# Shaping a minibinder for cellulose synthase

The starting design is an 80-residue, four-helix minibinder. Its target is cellulose synthase from Oleomonas cavernae, possibly just one domain of that protein.

Target sequence: MDHLLAEAPGRSLAYHAGRHASLQWRAFVAALARTLYDNAEDGDADAFLREVGTNMARALPLPQVATLEELEAAMNAKWADLDWGWVRLREGTGDVGIVHGATPTGFAEDTGGTWGRASVPLLEGLYTEWFAAQQGPSHLAVSLVGERAEPLHLRYGR

Starting design: RSDEELKAEYEALDAQIVAVGDRIEEEGMTAEGWEEYQRLRAERSAVVAQFEDFQDLKEWEAFKQRIYRFSKASYERAQQ

Folding the sequences together gives this model.
């Protein structure tokens, strides 16, 4: 059961997120993701994508903040500038929940969905680095909660 | 107390803090809610301080004390 919103996001959000991806990059990003997964074992491909996400986060530094509300706003400022959707942060038992909607995935050029799949480890690495930059414990990482969905549900915690 | 007993107390307090926070978001911030939130966080930190060895939990608690769900400033804004 989706407990985050009364009208949980679904196919409508995925459809609109895909239309935000820049036309000039869709075929390239889809081909890159497919080639990566075709030429590496899944675990190695995921690790590579987490490193890409780490580097992306380092290129998009957040200010130091003191509250979860401020962190969410700082992250959303970056996502709005990039047209990469939105994020909500939520304190949970033993973790911080991350809900990220409207990523630029789901476009038709991504036949087989490998870019959509790739976006998950990418965001795991990115969010992990953003939390580490806020001095979160270095041994913790962001990970997907359940299956990939729209919106994505990730968590940072022990 | 044993580490197992302390861990259970920590987990119970952590769950109470989340529940108070969820209630605040659903029903609105009040002086009573703000005071309960602060008290429970202080109690959780006091439990963590009793652990002799569990550096990971201590680091996690220190992080949660820096990045908190509600601040005095957020409480004051809700009262305007």
């Amino acid at each position: 059961m989706d407990h985050l919103l009364a009208e949980a996001p679904g196919r409508s959000l995925a459809y609109h997120a895909g239309r935000h991806a820049s036309l000039q990059w869709r075929a390239f990003v889809a081909a890159l993701a497919r080639t990566l997964y075709d030429n590496a074992e899944d675990g190695d491909a995921d690790a590579f994508l987490r490193e890409v996400g780490t580097n992306m986060a380092r290129a998009l530094p957040l200010p130091q903040v003191a509250t979860l509300e401020e962190l969410e706003a700082a992250m959303n400022a970056k996502w709005a500038d990039l047209d990469w959707g939105w994020v909500r942060l939520r304190e949970g038992t033993g973790d911080v929940g991350i809900v990220h909607g409207a990523t630029p995935t789901g476009f038709a050029e991504d036949t087989g969905g490998t870019w959509g799949r790739a976006s998950v480890p990418l965001l795991e690495g990115l969010y992990t680095e953003w939390f580490a930059a806020q001095q979160g414990p270095s041994h913790l990482a962001v990970s997907l909660v359940g299956e990939r969905a729209e919106p994505l549900h990730l968590r940072y915690g022990r | 107390r044993s580490d197992e007993e302390l861990k259970a107390e920590y987990e119970a307090l952590d769950a109470q803090i989340v529940a108070v926070g969820d209630r605040i978001e659903e029903e609105g911030m009040t002086a009573e809610g703000w005071e309960e939130y602060q008290r429970l966080r202080a109690e959780r930190s006091a439990v963590v301080a009793q652990f002799e060895d569990f550096q990971d939990l201590k680091e996690w608690e220190a992080f949660k004390q820096r990045i908190y769900r509600f601040s005095k400033a957020s409480y004051e804004r809700a009262q305007q």

The binder's third helix lays Trp60 and Phe63 against a patch around target Pro137 and Tyr156. The following loop hydrogen-bonds to the backbone of target Ala66 and Leu68. The first helix rests along target Gly92 to Gly94, and the fourth reaches target Glu69.

Every structure here is computed rather than measured, as is every verdict on whether binding grows, weakens or holds. Each step makes replacements in the current lead, the best design so far.

## Step 1: Y68L

Binder Tyr68 lies against target Thr67 and makes the loop's backbone hydrogen bonds. Leucine comes out far ahead in the prediction, and Y68L is carried forward. The backbone bonds remain while the Thr67 contact disappears, so the contacts alone do not explain the gain.

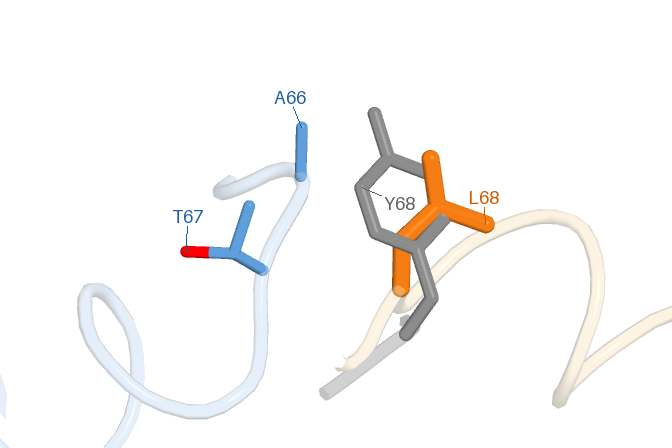
Y68L, with the old side chain in gray, the new one in orange, and target Ala66 and Thr67 in blue. The close-ups each come from a single predicted structure, whose polar contacts are dashed; some don't hold up in repeat predictions, and the text doesn't count them.

## Step 2: E11D + D56E

Binder Glu11 has no lasting contact with the target, while Asp56 touches and hydrogen-bonds to target His139. Predicted binding is about the same, and the lead stays. Glu56 still touches the histidine but loses the bond, which suggests that bond contributes little.

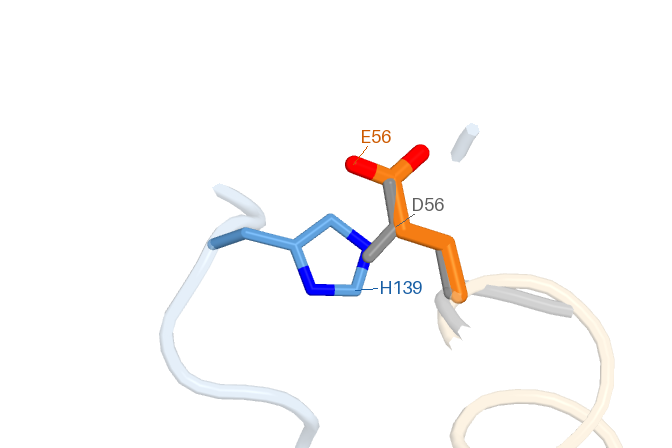
D56E beside target His139.

## Step 3: V18Q

Binder Val18, on the first helix, rests on target Gly92. Glutamine is predicted to destabilize the complex greatly and is dropped. The variant cannot be placed reliably; perhaps the longer side chain lacks room so near the target's backbone.

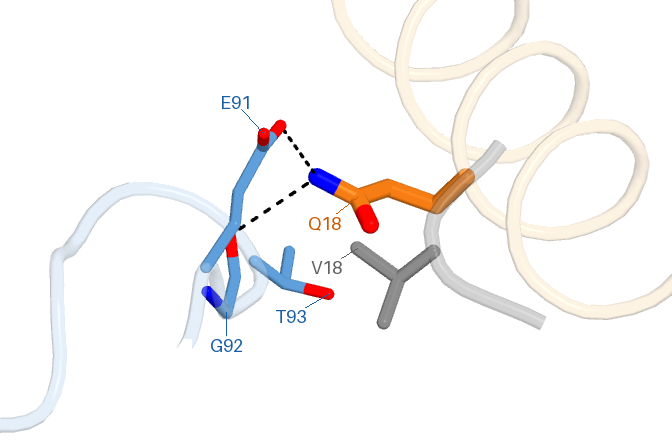
V18Q near target Glu91, Gly92 and Thr93.

## Step 4: D14M + I67L

Binder Asp14 touches target Thr93 and hydrogen-bonds to the backbone of target Gly94, while binder Ile67 nestles against target Val65, Thr67 and Leu68. The pair falls far behind in the prediction. No dependable arrangement emerges. Losing the acid or moving the hydrophobic side chain's branch could each be responsible.

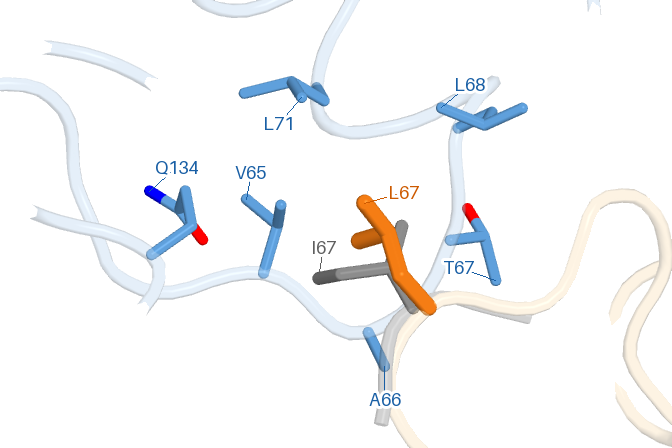
I67L among target Val65, Ala66, Thr67 and Leu68.

## Step 5: F63Y

Binder Phe63 fits among target Phe131, Tyr156 and the stretch from Gln134 to Pro137. Adding a hydroxyl is predicted to destabilize the complex severely. Tyr63 loses touch with target Phe131, Gln134 and Tyr156, and binder Trp60 parts from target Gly157. The pocket probably has little room for an extra polar group.

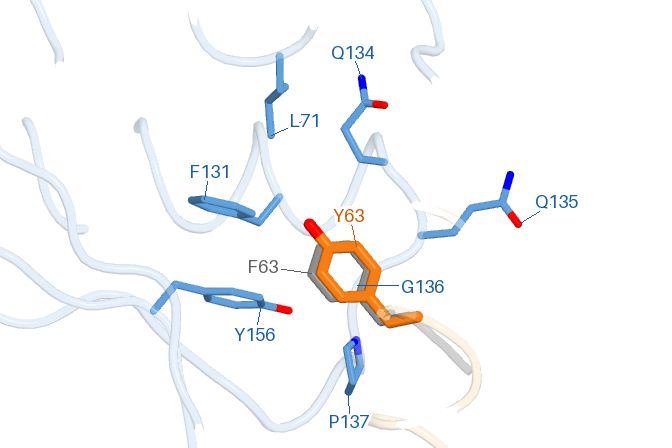
F63Y with target Phe131, Gln134 to Pro137, and Tyr156.

## Step 6: R69M

In the current lead, binder Arg69 leans on target Glu91. Methionine comes out far behind in the prediction, with no trustworthy placement. It offers a long side chain without the positive charge, which plausibly matters beside a glutamate.

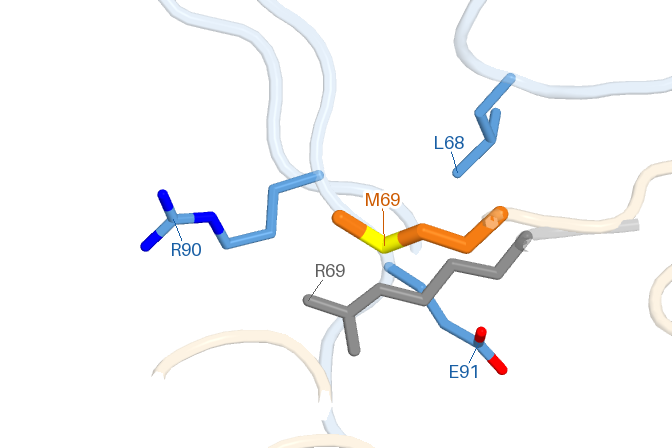
R69M near target Leu68, Arg90 and Glu91.

## Step 7: Y10M + F63L + S71E

Binder Tyr10 grazes target Arg158, binder Phe63 fills the pocket by target Phe131, and binder Ser71 brushes target Thr67. Together, the replacements are predicted to be strongly destabilizing. The binder's position becomes uncertain. Losing the well-packed ring at 63 is the likeliest cause, though it is not tested alone.

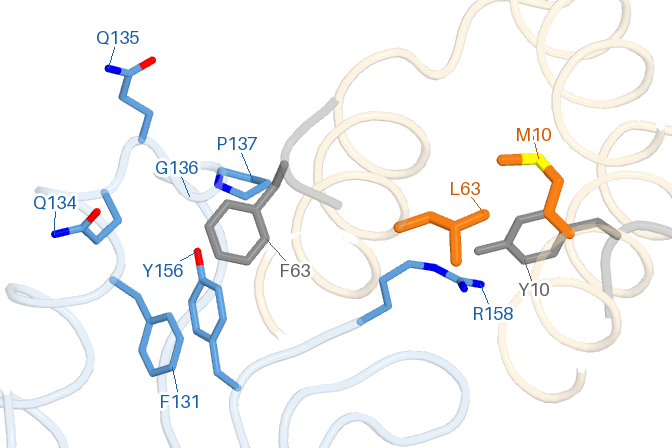
F63L and Y10M laid onto the earlier design's pose, with target Phe131, Pro137, Tyr156 and Arg158.

## Step 8: E61Y + S74Q

Neither Glu61 nor Ser74 of the binder consistently reaches the target. The variant comes out behind in the prediction and is set aside. Gln74 gains a hydrogen bond to target Glu69 and Tyr61 finds no steady partner, so the contacts leave the loss unexplained.

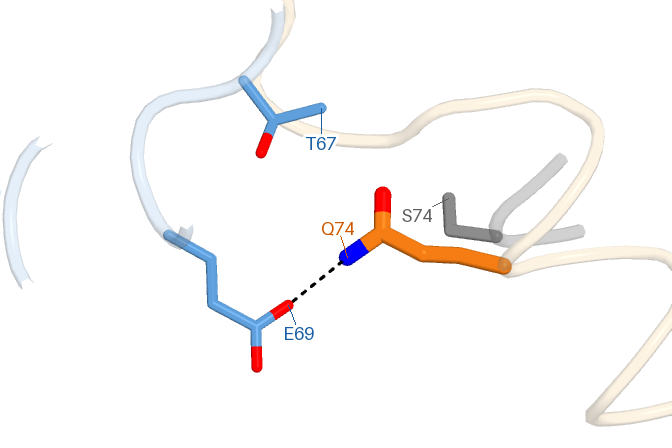
S74Q near target Thr67 and Glu69.

## Step 9: D14K

Binder Asp14, which touches target Thr93 and bonds to the backbone of target Gly94, now changes alone. Lysine leaves the design far behind in the prediction, without a settled binding geometry. Its side chain cannot accept a hydrogen bond and reverses the charge, and either may be costly here.

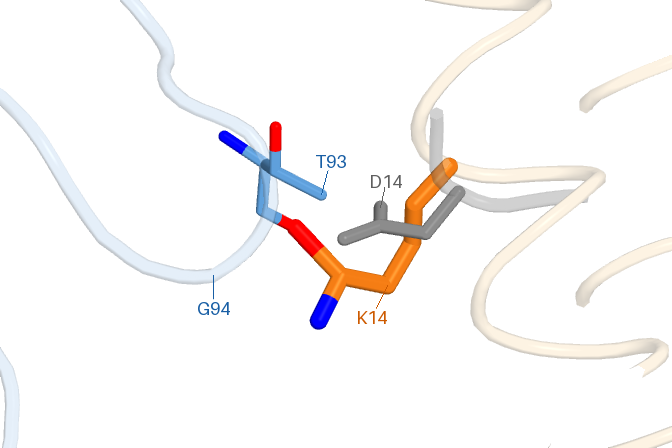
D14K beside target Thr93 and Gly94.

## Step 10: A15K + R44L + S74Q

Binder Ala15 only skims target Thr93, while binder Arg44 and Ser74 have no regular partners on the target. This combination is predicted to stabilize the complex, and all three replacements join Y68L in the current lead.

Gln74 again bonds to target Glu69, and binder Arg69 gains a salt bridge to target Glu91. Lys15 still just skims the threonine, and Leu44 stays out of contact. The new polar links may help, but S74Q also appeared in step 8's setback, and no single replacement can take the credit.

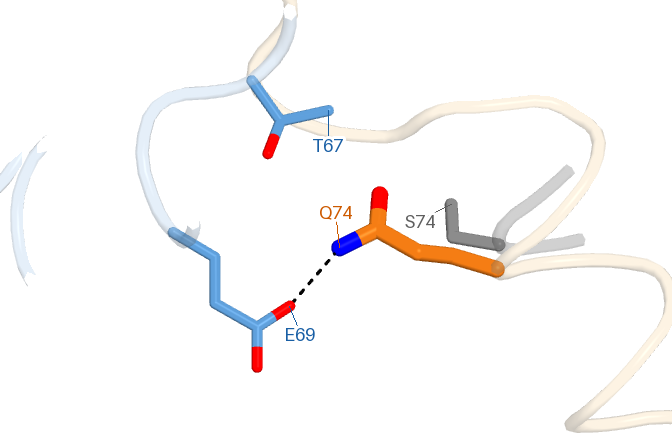
S74Q with target Thr67 and Glu69.

## Step 11: E59D + R66Q

Binder Glu59 rests on target Pro137, while binder Arg66 touches target Gln135 and bonds to the backbone there and at Gln134. The prediction hardly moves, so the lead stands. Both new residues keep the packing, and Gln66 retains the bond to target Gln134, which apparently suffices.

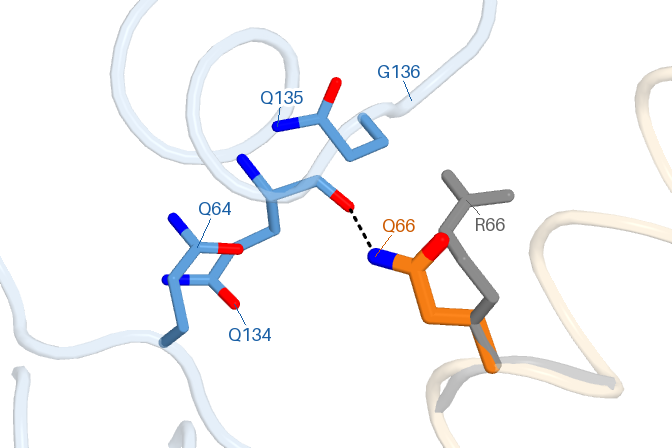
R66Q near target Gln64, Gln134, Gln135 and Gly136.

## Step 12: L68Y + R69N

Binder Leu68 pairs its backbone with target Ala66 and Leu68, and binder Arg69 forms a salt bridge with target Glu91. The replacements are predicted to destabilize the complex sharply, and no reliable pose results. This fits steps 1 and 6: tyrosine returns and the positive charge goes, so both may contribute.

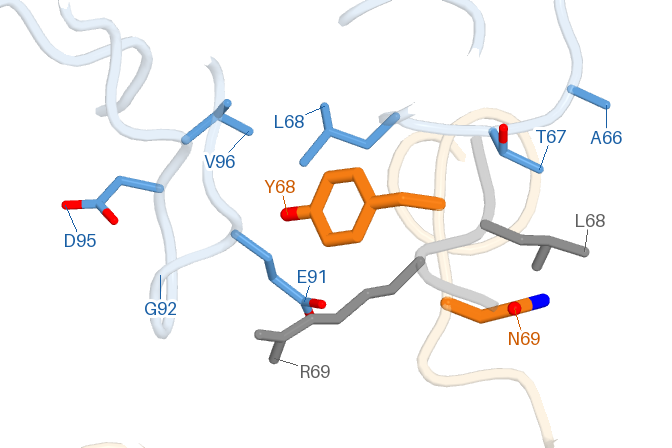
L68Y and R69N with target Ala66, Thr67, Leu68 and Glu91.

## Step 13: A73E

Binder Ala73, on the fourth helix, makes no sustained target contact. Glutamate comes out level in the prediction and is not kept. It finds no partner either. Binder Arg69 loses its salt bridge to target Glu91, hinting that this particular bridge is dispensable.

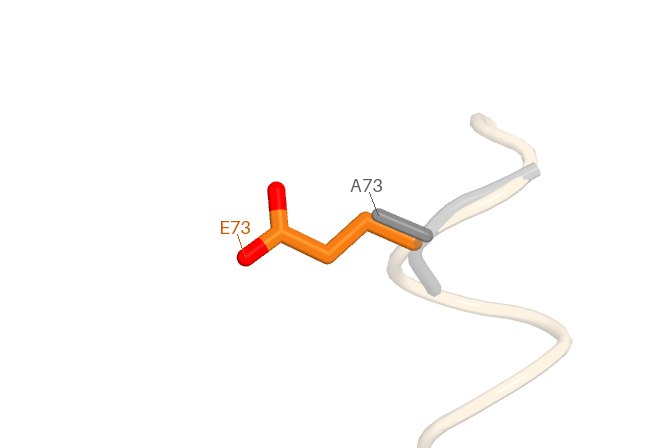
A73E, with no target residue close enough to draw.

## Step 14: K7E + Q55E + K72P

Binder Lys7, Gln55 and Lys72 all lack steady target contacts. Predicted stability is essentially unchanged, and the lead remains. The new residues also stay off the interface, which probably explains the tolerance, although binder Asp14 now touches target Thr93 and binder Asp56 touches target His139.

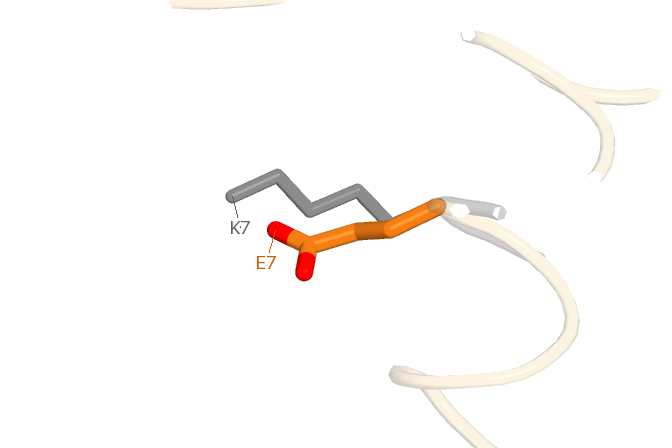
K7E, with no target residue within drawing range.

## Step 15: E25D

Binder Glu25 makes glancing contact with target Arg90. Aspartate ties with the current lead in the prediction and is not adopted. The shorter acid loses that contact, which was probably worth little.

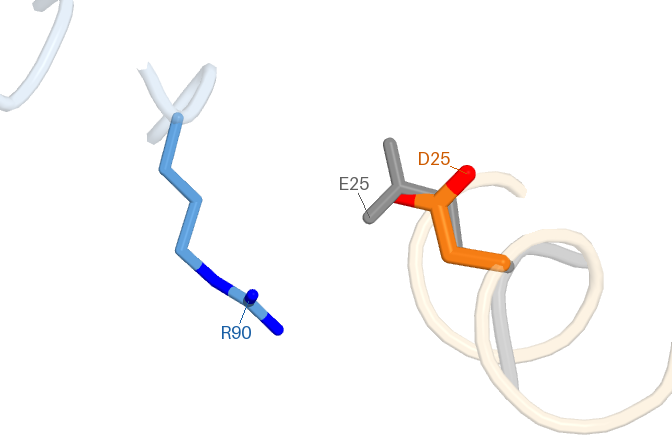
E25D near target Arg90.

## Step 16: V18N

Binder Val18 still sits on target Gly92. With asparagine, predicted binding holds about steady, and the lead keeps valine. Asn18 touches and hydrogen-bonds to target Thr93, but binder Asp14 loses its bond to target Gly94, and binder Trp60 slips from target Tyr156 and Gly157. Gains and losses may cancel. Set against step 3, this suggests that length matters more than polarity here.

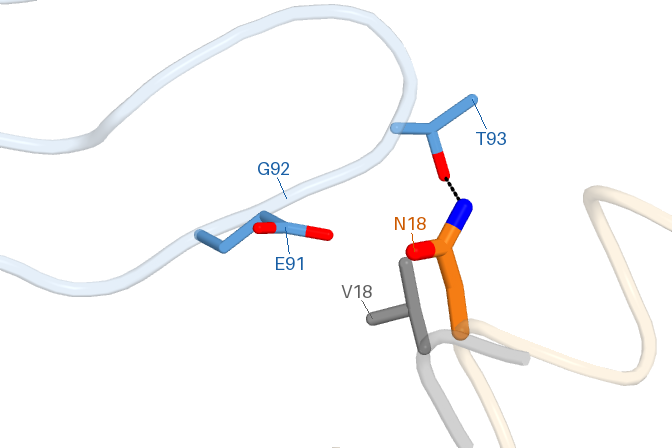
V18N beside target Glu91, Gly92 and Thr93.

## Step 17: Y10V + K64M + I67V

Binder Tyr10 now has no steady contact, binder Lys64 grazes target Glu91, and binder Ile67 lies against target Val65, Thr67 and Leu68. The trio comes out far behind in the prediction and cannot be positioned with confidence. Trimming Ile67, the most engaged of the three, is a plausible cause, but the effects cannot be separated.

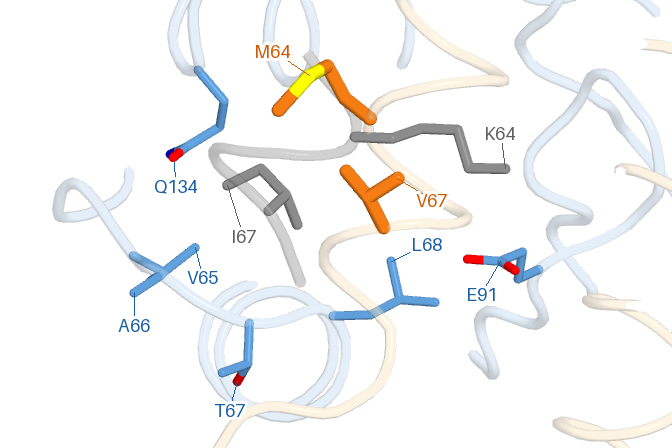
I67V and K64M laid onto the earlier design's pose, with target Val65 to Leu68 and Glu91.

## Step 18: E4A + D14E

Binder Glu4 has no lasting target contact, and binder Asp14 bonds to the backbone of target Gly94. The pair is predicted to stabilize the complex, and both enter the current lead. Glu14 keeps that bond, touches target Thr93 and forms a salt bridge with target Arg158, while Ala4 remains uninvolved. The longer acid's reach is the likely benefit, though D14E is not tested alone.

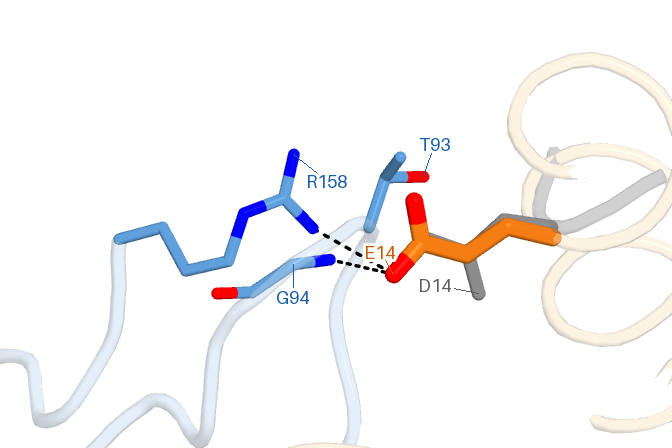
D14E with target Thr93, Gly94 and Arg158.

## Step 19: E59A + L68M

Binder Glu59 touches target Pro137, and binder Leu68 makes backbone bonds to target Ala66 and Leu68. The variant comes out behind in the prediction, so the lead stays. Ala59 and Met68 preserve those contacts, leaving no clear reason for the decline.

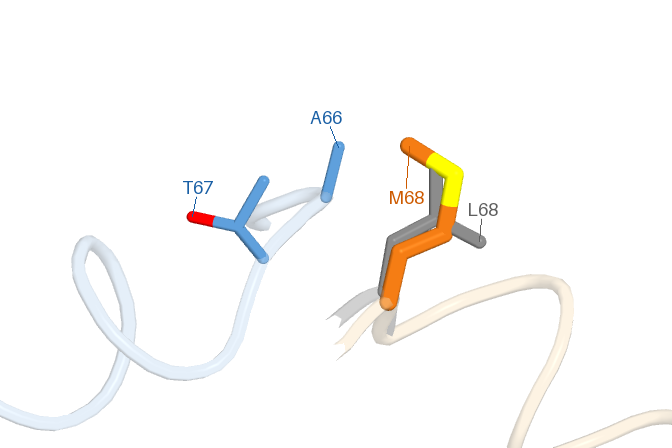
L68M beside target Ala66 and Thr67.

## The resulting design

The best design is the one from step 18, carrying E4A + D14E + A15K + R44L + Y68L + S74Q. It comes out far ahead of the start in the prediction, and its interface is modelled with confidence.

Final design: RSDAELKAEYEALEKQIVAVGDRIEEEGMTAEGWEEYQRLRAELSAVVAQFEDFQDLKEWEAFKQRILRFSKAQYERAQQ

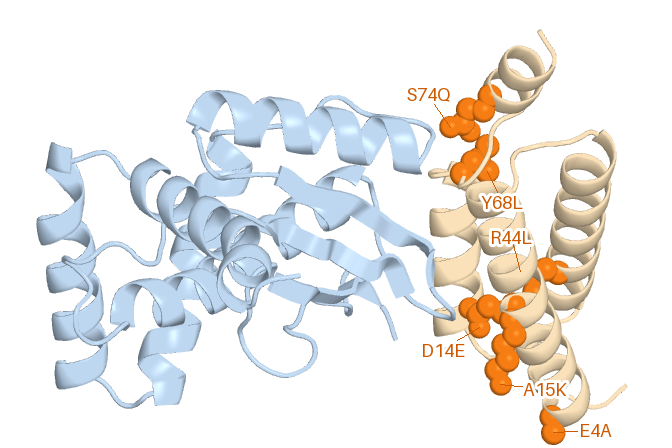
The whole final complex, with the target in pale blue, the binder in pale orange, and side chains that differ from the start as orange spheres.

## What this target wants from a binder

The predictions favor an aromatic core on the third helix. Binder Trp60, never replaced here, spreads across target Pro137, Leu140 and Tyr156 to Arg158. Position 63 favors phenylalanine, with even tyrosine's added hydroxyl carrying a large predicted cost.

The following loop pairs with the target's backbone and does best with isoleucine at 67, leucine at 68 and arginine at 69, next to target Glu91. Leucine over tyrosine at 68 is the clearest single gain. The case for isoleucine rests only on combined replacements.

On the first helix, the predictions favor an acid at 14, apparently best as a glutamate that reaches both target Gly94 and Arg158, and a compact residue such as valine or asparagine at 18. Glutamine at 74 offers a hydrogen bond to target Glu69, though its own worth is uncertain. Conservative replacements at binder positions 25, 56 and 59 change little.

The predictions argue against lysine at 14, glutamine at 18, tyrosine at 63 or 68, and uncharged residues at 69. They also counsel caution about removing the ring at 63 or reshaping the side chain at 67.